# Antibody Fv changes against an antitoxin Xre/MbcA/ParS toxin-binding domain-containing protein

The target, from Hyphomicrobiales: MTYSGRPAPDTDAAQLLLDNNAKARALFFAEWPCLTSMQISEAAVHGSKNPSMATSRWKSGGKIFSVEHKGMEFFPAFQFQDGQPHETIGRVLSVLGKRKTGWQMAFWLTSPNGWLDGKRPAECLNDVDAVVGAAAEEAQTIVG

The starting Fv, numbered sequentially along each chain: VH: QVQLQESGAELVRPGASVKLSCKASGYTGSWEADNWVKQRPGQGLEWIGNIFINIGYTNYNQKFKDKATLTVDKSSNTAYIQLSSPTSEDSAVYYCTRQDRLQFYWGQGTTLTVSA VL: DIQLTQSPALMSASPGEKVTMTCSASSSVEFFYWYQQKPRSSPKPWIYLASNLASGVPARFSGSGSGTSYSLTISSMEAEDAATYYCQQRNQTPQTFGGGTKLELK

Predicted complex (target, then binder):
């Protein structure tokens, strides 16, 4: 991965931050399968009338989120159920989506959460009220 | 505990389509893709493809796109690979493998023998 | 396709000896893995993301590398380490494996 070529005023500190983010993102991709928008569109095509715009429509509608890596957009696979966005993701995004970047959302969903007794939101999405409740608590922390 | 149980050894005639299965048990519901890997006797590992269980998207190694069909039955949590028109080149051990976060699980392998 | 070339194809080591094997990729990769396979057994995950030991892997193993050049090292050979080791990339489809390094006890 090439950088923009513009050095920071404190190059050592800026490089440490970039290295830590890069390690965290690499670990995320190793741990949590992701799909490109093209892959999602191909899966949706087999049963949908509007296949080419599915990811764009879902994202603009607040149903799914993406992360960016090396100039490409990726969609964590856990946010889908039965070929569609999981209801809980849309609910979480309605509470946190304007307060978190895609990567912040990805890390929140995949980190142990005290409001969920140490469970990761991404691993208990079918417990809709619990996960949305944890999102509401997170939103209060950000505002406060 | 996550376990992948593959179907038993198969002996088939050339051209007789065969379907191998891989049943997963014990996983906690994280999203996963089922991958299939071929290993011919005394040889290395070849990735055939994968299927994303909850969205149905399949990736195929181009080498196998006309040979293998990957499917999943979500109600039984079973993945399948169907091999069309088997030849002696298809005689191998077929492994299924799945990921649960950083844990990678492999089935015990299914030996397919294509006889003359 | 990304080709992975493992070297050497076959090697042997005495107990206590340091072992190093390599895997080179035809283009830069990021998601890089190692597997151990013993006869009549399925491959076992051994090292993920180039340098992280899988659960249950002895601390004498280590992995390193980035880009196109990767290595697996055993600091002190044990008899149970005799096996074939495979590298794998998951950066792009088709995912590919190296041809393997067979490590024998001398």
């Amino acid at each position: 991965m090439t950088y923009s070529g513009r050095p920071a005023p404190d190059t050592d500190a800026a490089q440490l931050l970039l290295d830590n983010n890069a390690k965290a993102r690499a670990l995320f991709f190793a741990e949590w399968p992701c799909l490109t928008s093209m892959q999602i569109s191909e899966a949706a095509v087999h049963g949908s009338k509007n296949p080419s715009m599915a990811t764009s429509r879902w994202k603009s509608g607040g149903k799914i989120f993406s992360v960016e890596h090396k100039g490409m957009e990726f969609f964590p696979a856990f946010q889908f159920q039965d070929g569609q966005p999981h209801e809980t993701i849309g609910r979480v995004l309605s509470v946190l989506g304007k307060r978190k970047t895609g990567w912040q959302m990805a890390f929140w969903l995949t980190s142990p959460n005290g409001w969920l007794d140490g469970k990761r939101p991404a691993e208990c999405l079918n417990d809709v009220d619990a996960v949305v409740g944890a999102a509401a608590e997170e939103a209060q922390t950000i505002v406060g | 505990q996550v376990q992948l149980q593959e179907s038993g050894a198969e002996l088939v005639r050339p051209g007789a389509s065969v379907k191998l299965s891989c049943k997963a048990s014990g996983y906690t519901g994280s999203w996963e893709a089922d991958n299939w890997v071929k290993q011919r006797p005394g040889q290395g590992l070849e990735w055939i493809g994968n299927i994303f269980i909850n969205i149905g998207y399949t990736n195929y190694n181009q080498k196998f796109k006309d040979k293998a069909t990957l499917t999943v039955d979500k109600s039984s949590n079973t993945a399948y690979i169907q091999l069309s028109s088997p030849t002696s080149e298809d005689s191998a051990v077929y492994y299924c493998t799945r990921q649960d976060r950083l844990q990678f699980y492999w089935g015990q392998g299914t030996t397919l023998t294509v006889s003359a | 396709d990304i080709q992975l070339t493992q070297s050497p194809a076959l090697m042997s080591a005495s107990p206590g000896e340091k072992v190093t094997m390599t895997c080179s990729a035809s283009s830069s990769v990021e998601f890089f893995y190692w597997y151990q396979q013993k006869p009549r057994s399925s491959p076992k995950p051994w090292i993920y993301l180039a340098s992280n030991l899988a659960s249950g892997v002895p601390a004498r193993f280590s992995g390193s590398g980035s880009g196109t050049s990767y290595s697996l090292t055993i600091s002190s050979m044990e008899a149970e380490d005799a096996a074939t080791y495979y590298c794998q990339q998951r950066n792009q489809t088709p995912q590919t494996f190296g041809g393997g390094t067979k490590l024998e006890l001398k």

All structures and binding effects here are model predictions, and experiments could show something different.

## Design 1: light Glu30Val and Phe31Leu

This pair of CDR-L1 changes is strongly disfavored by the calculation relative to the starting Fv. Light Glu30 originally hydrogen-bonds to target His69 and forms a salt bridge with Lys70, while light Phe31 rests against target Phe29. The variant has no reliable binding pose. Valine can make neither polar interaction, a plausible cost, but the two changes are not separated here. The starting Fv remains the current lead.

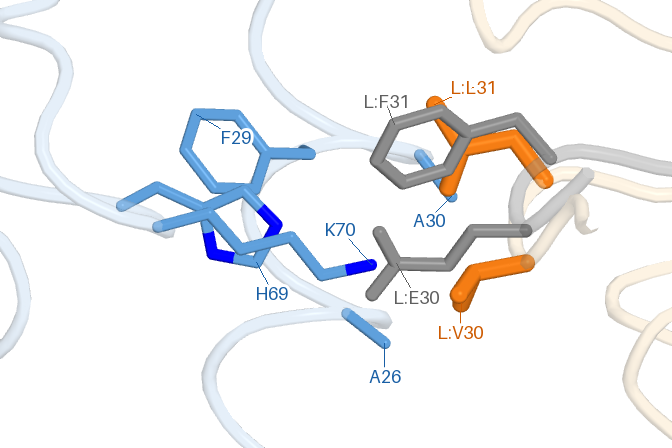
Light Glu30Val and Phe31Leu near target Phe29, His69 and Lys70, with old side chains gray, new ones orange and target residues blue. In every panel, a dashed line is a polar contact in that particular model; the text goes by what most predictions agree on, which may be fewer bonds.

## Design 2: heavy Ser30Thr, Phe52Pro and Arg101Ser, light Phe31Leu

The calculation heavily disfavors these four changes, and none is kept. In the current lead, heavy Phe52 covers target Pro33, Leu35 and Ala77, heavy Arg101 pairs with target Glu31 and Glu123, and heavy Ser30 only grazes Glu123. Proline would remove a broad hydrophobic surface and serine a charge, while leucine shrinks the group facing target Phe29. The complex cannot be modelled with confidence, so the cause stays open.

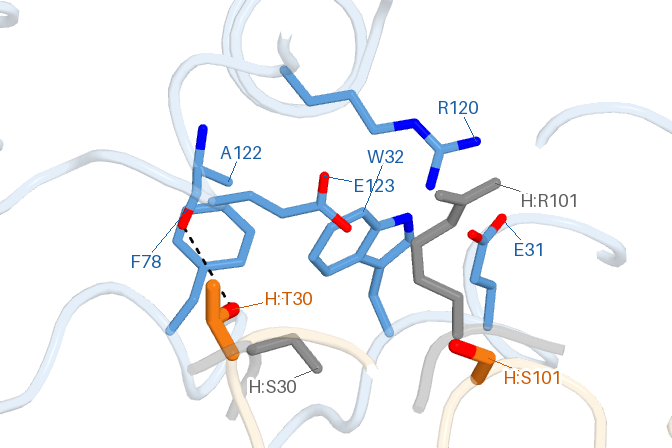
Heavy Arg101Ser and Ser30Thr, with target Glu31, Trp32, Arg120 and Glu123.

## Design 3: heavy Tyr57Val and Asp100His

These two changes are favored by the calculation and give a new current lead. In CDR-H2, heavy Val57 keeps the tyrosine's contacts with target Leu35, Gln39 and Ala43, though it gives up Glu42 and the hydrogen bond to it. In CDR-H3, heavy Asp100 sits close to the similarly charged target Glu123, whereas histidine just brushes that residue. Relief of charge repulsion is a reasonable explanation, but the compact valine may also contribute.

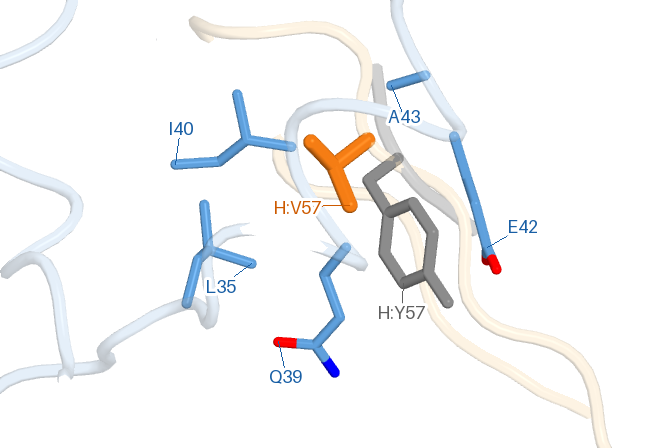
Heavy Tyr57Val beside target Leu35, Gln39, Glu42 and Ala43.

## Design 4: heavy Trp31His and Arg101Gly

Shrinking these two side chains is disfavored, so the current lead stands. Heavy Trp31 in CDR-H1 lies against target Trp32, Pro33 and Phe78, and the smaller, more polar histidine finds no lasting contact. Heavy Gly101 loses the arginine's salt bridges and only skims target Ala30 and Glu31. The nonpolar patch probably wants a more hydrophobic ring than histidine, although either change could account for the drop.

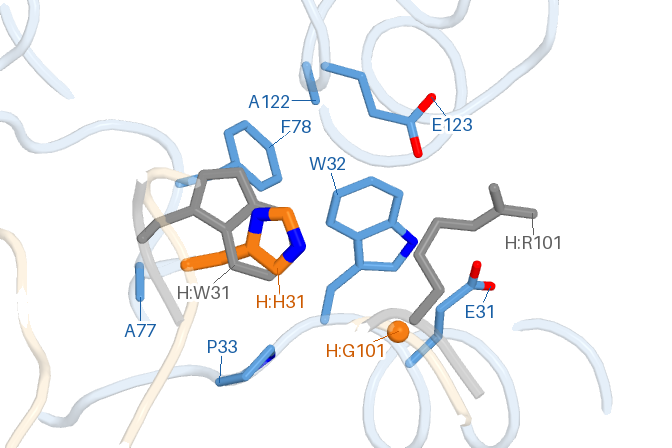
Heavy Trp31His and Arg101Gly, with target Glu31, Trp32, Pro33, Phe78 and Glu123.

## Design 5: heavy Leu102Ile, light Thr93Ser

The calculation disfavors this conservative pair, and both are dropped. Heavy Leu102 in CDR-H3 fits against Leu27, Ala30 and Glu31 on a target helix, but isoleucine retains only Glu31. Branching nearer the backbone may keep it from reaching the helix's nonpolar face. Light Thr93 in CDR-L3 has just a marginal contact with target Gln39, so losing that seems the less likely cause.

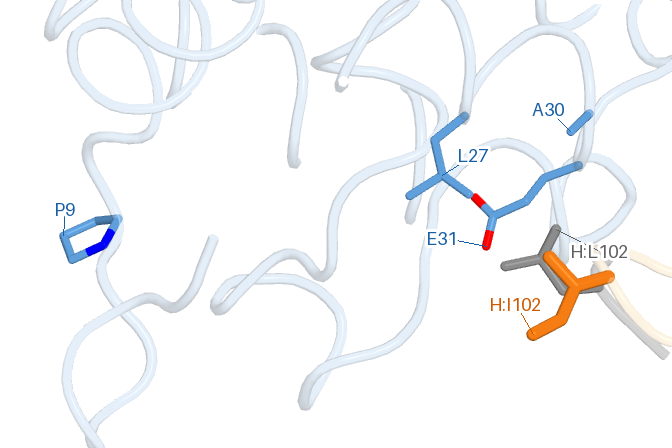
Heavy Leu102Ile against target Leu27, Ala30 and Glu31.

## Design 6: heavy Phe52Glu and Gly56Arg, light Glu30Tyr and Leu53Tyr

Together these are sharply disfavored and go no further. No dependable pose emerges, so any explanation rests on the current lead's structure. Heavy Glu52 would bring a charge to the nonpolar target Pro33, Leu35 and Ala77, and heavy Arg56 would add bulk beside target Ala43. Light Tyr30 cannot form the salt bridge to target Lys70. Light Leu53 has no regular target contact to lose.

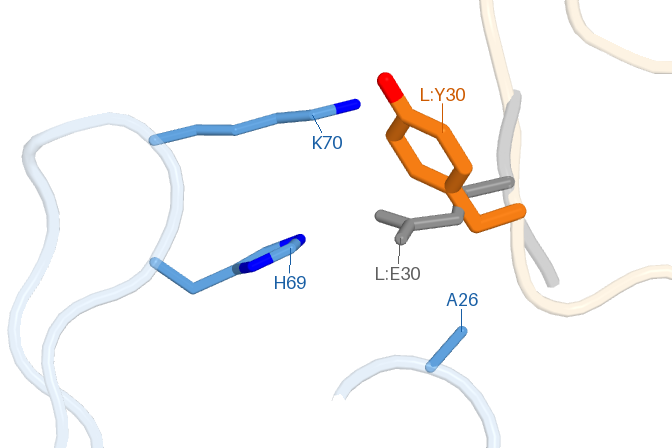
Light Glu30Tyr laid onto the earlier design's pose, near target Ala26, His69 and Lys70.

## Design 7: heavy Gln99Ser and His100Tyr

This CDR-H3 pair is disfavored by a wide margin and is set aside. Heavy Gln99 hydrogen-bonds to the backbone of target Ala30, which serine appears too short to reach. Heavy Tyr100, like histidine, hardly meets target Glu123. Next door, heavy Arg101 loses its salt bridge to target Glu31 and its contact with Trp32, suggesting that the loop has shifted. A new contact between light Leu49 and target Ala26 evidently does not compensate.

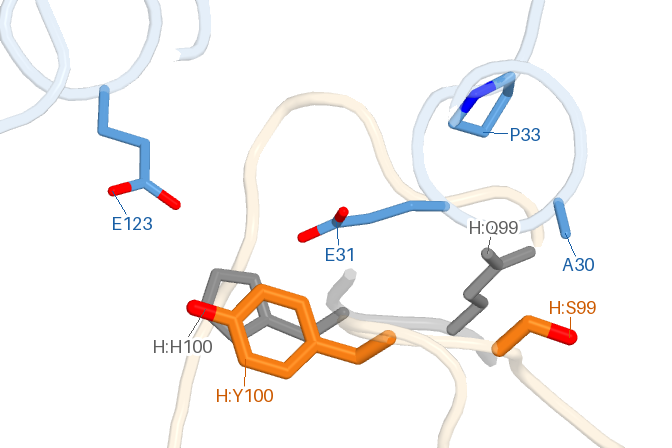
Heavy Gln99Ser and His100Tyr, with target Ala30, Glu31 and Glu123.

## Design 8: heavy Glu32Tyr and Ala33Pro

The calculation favors this CDR-H1 pair, which joins the current lead. Neither original residue holds a consistent contact, but both new rings settle against target Pro33. Aromatic rings often stack well on proline, and the binder's own proline may stiffen the loop.

Elsewhere, heavy Asn54 gains a hydrogen bond to the backbone of target Ala77 and a contact with Phe80, and heavy Trp31 reaches target Glu123. Heavy Arg101 slips off target Trp32. The net gain may reflect a better seating of several residues.

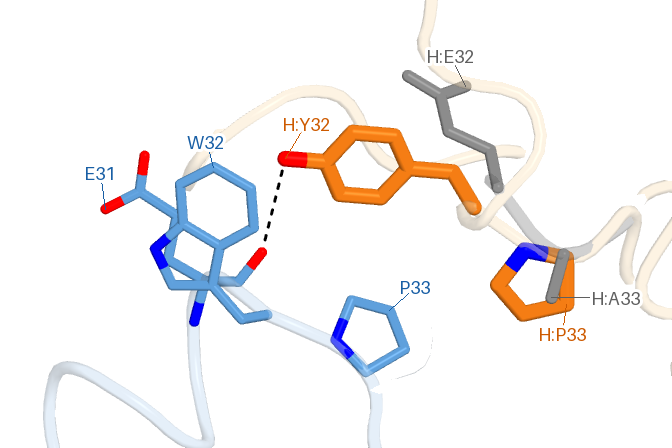
Heavy Glu32Tyr and Ala33Pro beside target Glu31, Trp32 and Pro33.

## Design 9: heavy Trp31Phe, light Asn91Asp

This combination is neither favored nor disfavored, so the current lead is unchanged. Heavy Phe31 preserves the tryptophan's contacts with target Trp32, Ala77 and Phe78, losing only Glu123. Light position 91, in CDR-L3, stays out of steady contact either way. A single hydrophobic ring seems sufficient for this patch.

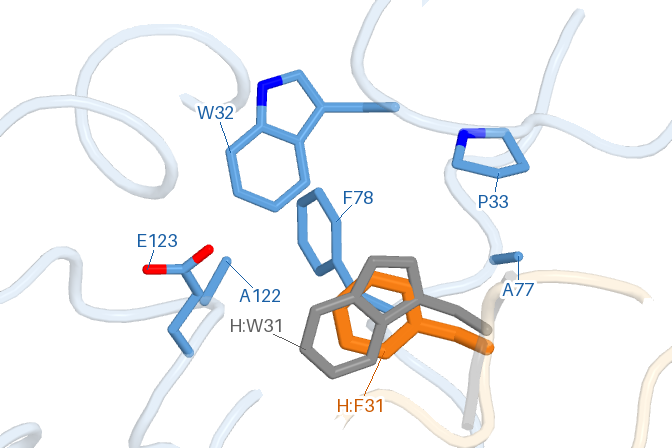
Heavy Trp31Phe among target Trp32, Ala77, Phe78 and Glu123.

## Design 10: heavy Ser30Asp, Trp31Phe and Ile53Pro, light Phe31Leu

As a group, these changes are favored, and all four carry forward. Heavy Phe31 again meets target Trp32, Ala77 and Phe78. Light Leu31 keeps target Phe29 and trades Ala26 for Ala30, so leucine alone is unlikely to explain Designs 1 and 2. Heavy Arg101 recovers its contact with target Trp32, and heavy Leu102 picks up target Leu27.

Heavy positions 30 and 53 make no persistent contact before or after, though they could influence loop shape. No single change can be credited.

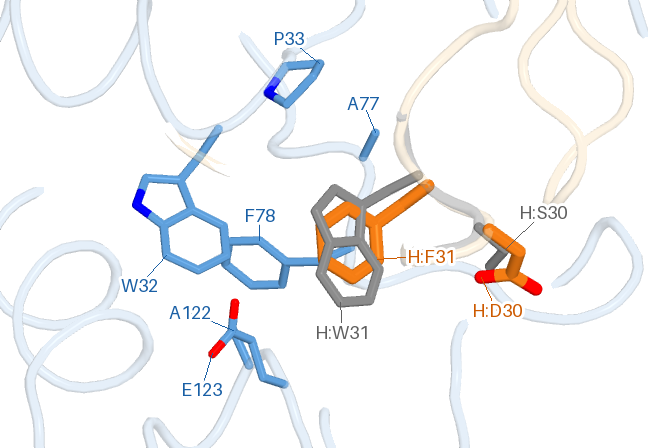
Heavy Trp31Phe and Ser30Asp, with target Trp32, Ala77, Phe78 and Glu123.

## Design 11: heavy Asp34Phe and Arg101Gly

The calculation is essentially indifferent to this pair, and the current lead stays. Heavy position 34 has no stable target contact with either side chain. Heavy Gly101 gives up the salt bridges to target Glu31 and Glu123, but also removes a positive charge near target Arg120. Heavy Gln99 now contacts target Pro33 and bonds to the Glu31 backbone, while heavy Tyr32 loses its bond to that backbone.

These effects may cancel. Arginine is dispensable in this setting, which tentatively points to heavy Trp31His as the problem in Design 4.

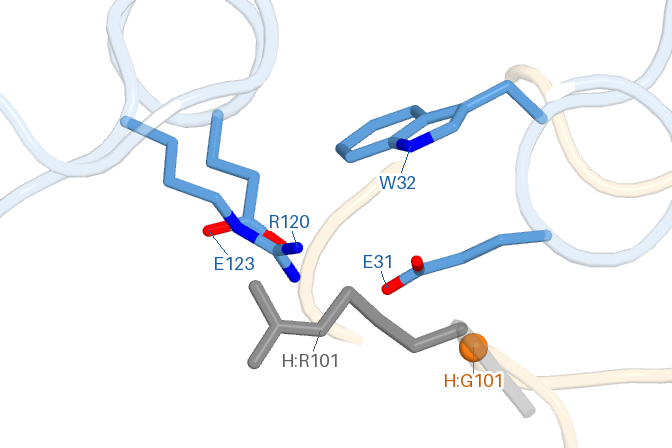
Heavy Arg101Gly, with target Glu31, Trp32, Arg120 and Glu123.

## Design 12: heavy Phe52Met, light Glu30Asn

Both changes together are disfavored, and neither is retained. Heavy Met52 still meets target Leu35 and Ala77 but misses Pro33, perhaps for lack of a flat ring. Light Asn30 loses the interactions with target His69 and Lys70 and merely grazes Ala26. Light Leu31 and Leu49 also come away from target Phe29 and Leu27, respectively, and heavy Asn59 from target Gln39. Heavy Ile55 gains target Leu35, but the predicted interface loosens on both chains.

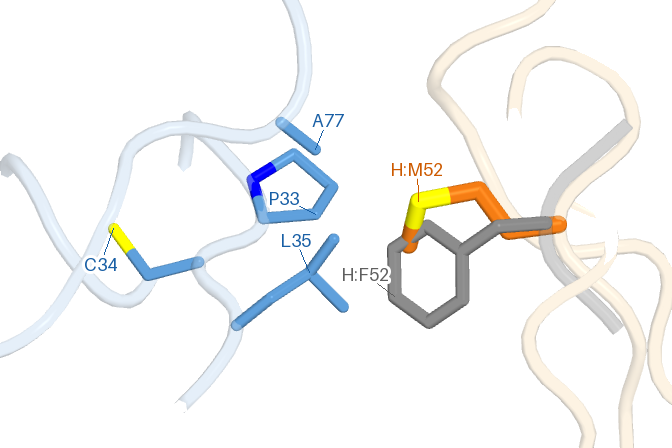
Heavy Phe52Met against target Pro33, Leu35 and Ala77.

## Design 13: heavy Tyr32Lys, Pro33Ala and Val57Tyr, light Tyr33Val

The calculation strongly disfavors this set, leaving the current lead in place. Heavy Lys32 still touches target Pro33 but lacks the hydrogen bond to the Glu31 backbone, and heavy Ala33 scarcely reaches that proline. Heavy Tyr57 keeps target Gln39 and Ala43, while Leu35 passes to heavy Ile55. Light Val33 loses a faint contact with target Ala30.

Heavy-chain contacts with target Trp32, Ile40 and Phe80 also disappear. Undoing much of Designs 3 and 8 may unseat CDR-H1 and CDR-H2 together.

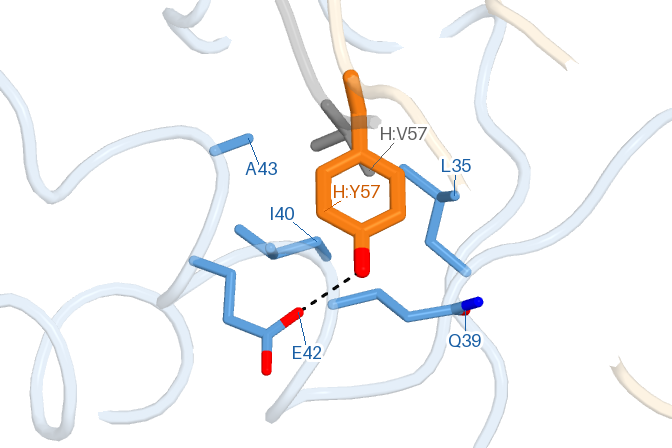
Heavy Val57Tyr beside target Leu35, Gln39, Ile40 and Ala43.

## Design 14: heavy Tyr32Glu, Pro33Ser and Arg101Lys, light Glu30Phe

These changes are markedly disfavored and are not adopted. Heavy Glu32 stays against target Pro33 without the backbone hydrogen bond, heavy Ser33 falls out of contact, and heavy Phe31 loses target Trp32, Ala77 and Phe78. This again suggests that the tyrosine and proline position CDR-H1.

Heavy Lys101 keeps the salt bridge to target Glu123, but not to Glu31, and remains near Arg120. Light Phe30 exchanges its polar interactions for packing against target Ala26, Phe29 and His69, which does not rescue the combination.

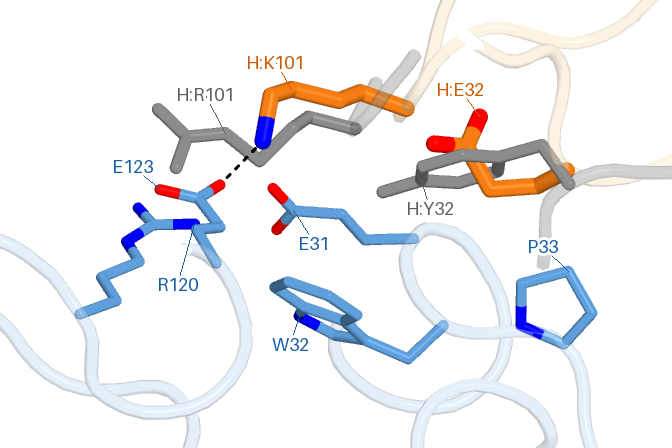
Heavy Arg101Lys and Tyr32Glu, with target Glu31, Pro33, Arg120 and Glu123.

## Design 15: heavy Asn54Val, light Leu31Glu

This pair is heavily disfavored by the calculation and is discarded. Heavy Asn54 hydrogen-bonds to the backbone of target Ala77 and Phe80, while its own backbone pairs with target Asp82 and Gly83. Valine has no polar side chain and may distort that turn. Light Glu31 would put a charge against the nonpolar target Phe29 and Ala30. With no trustworthy pose for the variant, both explanations remain inferences.

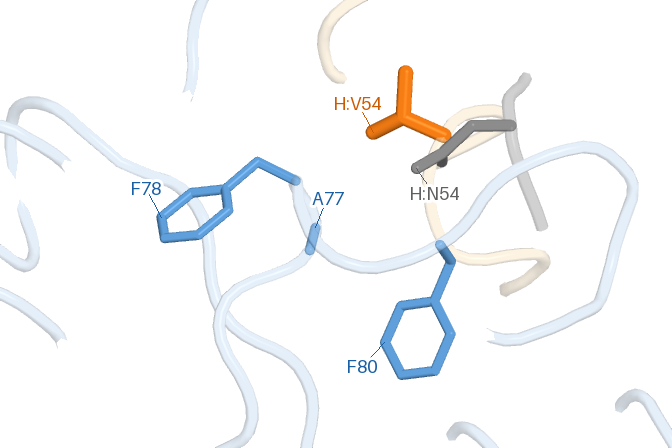
Heavy Asn54Val laid onto the earlier design's pose, near target Ala77, Phe78 and Phe80.

## The final Fv

Design 10 is the best overall, strongly favored over the start and with a confidently predicted interface. It carries heavy Ser30Asp, Trp31Phe, Glu32Tyr, Ala33Pro, Ile53Pro, Tyr57Val and Asp100His, plus light Phe31Leu.

Its sequence: VH: QVQLQESGAELVRPGASVKLSCKASGYTGDFYPDNWVKQRPGQGLEWIGNIFPNIGVTNYNQKFKDKATLTVDKSSNTAYIQLSSPTSEDSAVYYCTRQHRLQFYWGQGTTLTVSA VL: DIQLTQSPALMSASPGEKVTMTCSASSSVELFYWYQQKPRSSPKPWIYLASNLASGVPARFSGSGSGTSYSLTISSMEAEDAATYYCQQRNQTPQTFGGGTKLELK

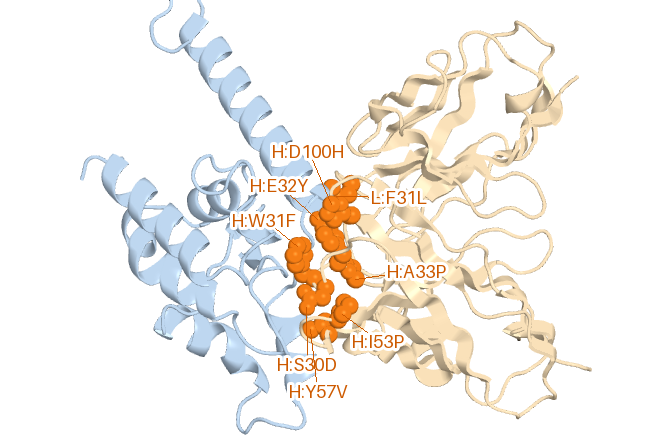
The whole final complex, with the target pale blue, the binder pale orange and side chains that differ from the start as orange spheres.

## What this target wants

The predictions favor hydrophobic rings over target Trp32, Pro33, Leu35, Ala77 and Phe78: phenylalanine or tryptophan at heavy 31, tyrosine at 32, proline at 33 and phenylalanine at 52. Aliphatic side chains suit the neighboring helices, with heavy Ile55 and Val57 around target Ile40 and Ala43, and leucines at heavy 102, light 31 and light 49 along target Leu27 to Ala30.

The favored designs also keep specific polar partners: heavy Asn54 and Gln99 for the target backbone, and light Glu30 for target His69 and Lys70. Heavy Asn59 with target Gln39 and heavy Lys74 with target Asp82 are present but untested. The salt bridges of heavy Arg101 appear more negotiable.

The calculations argue against charged or small polar groups on the nonpolar patches, isoleucine at heavy 102, and an acid at heavy 100 near target Glu123. Since every design combines changes, these preferences are firmer as a pattern than at any single position.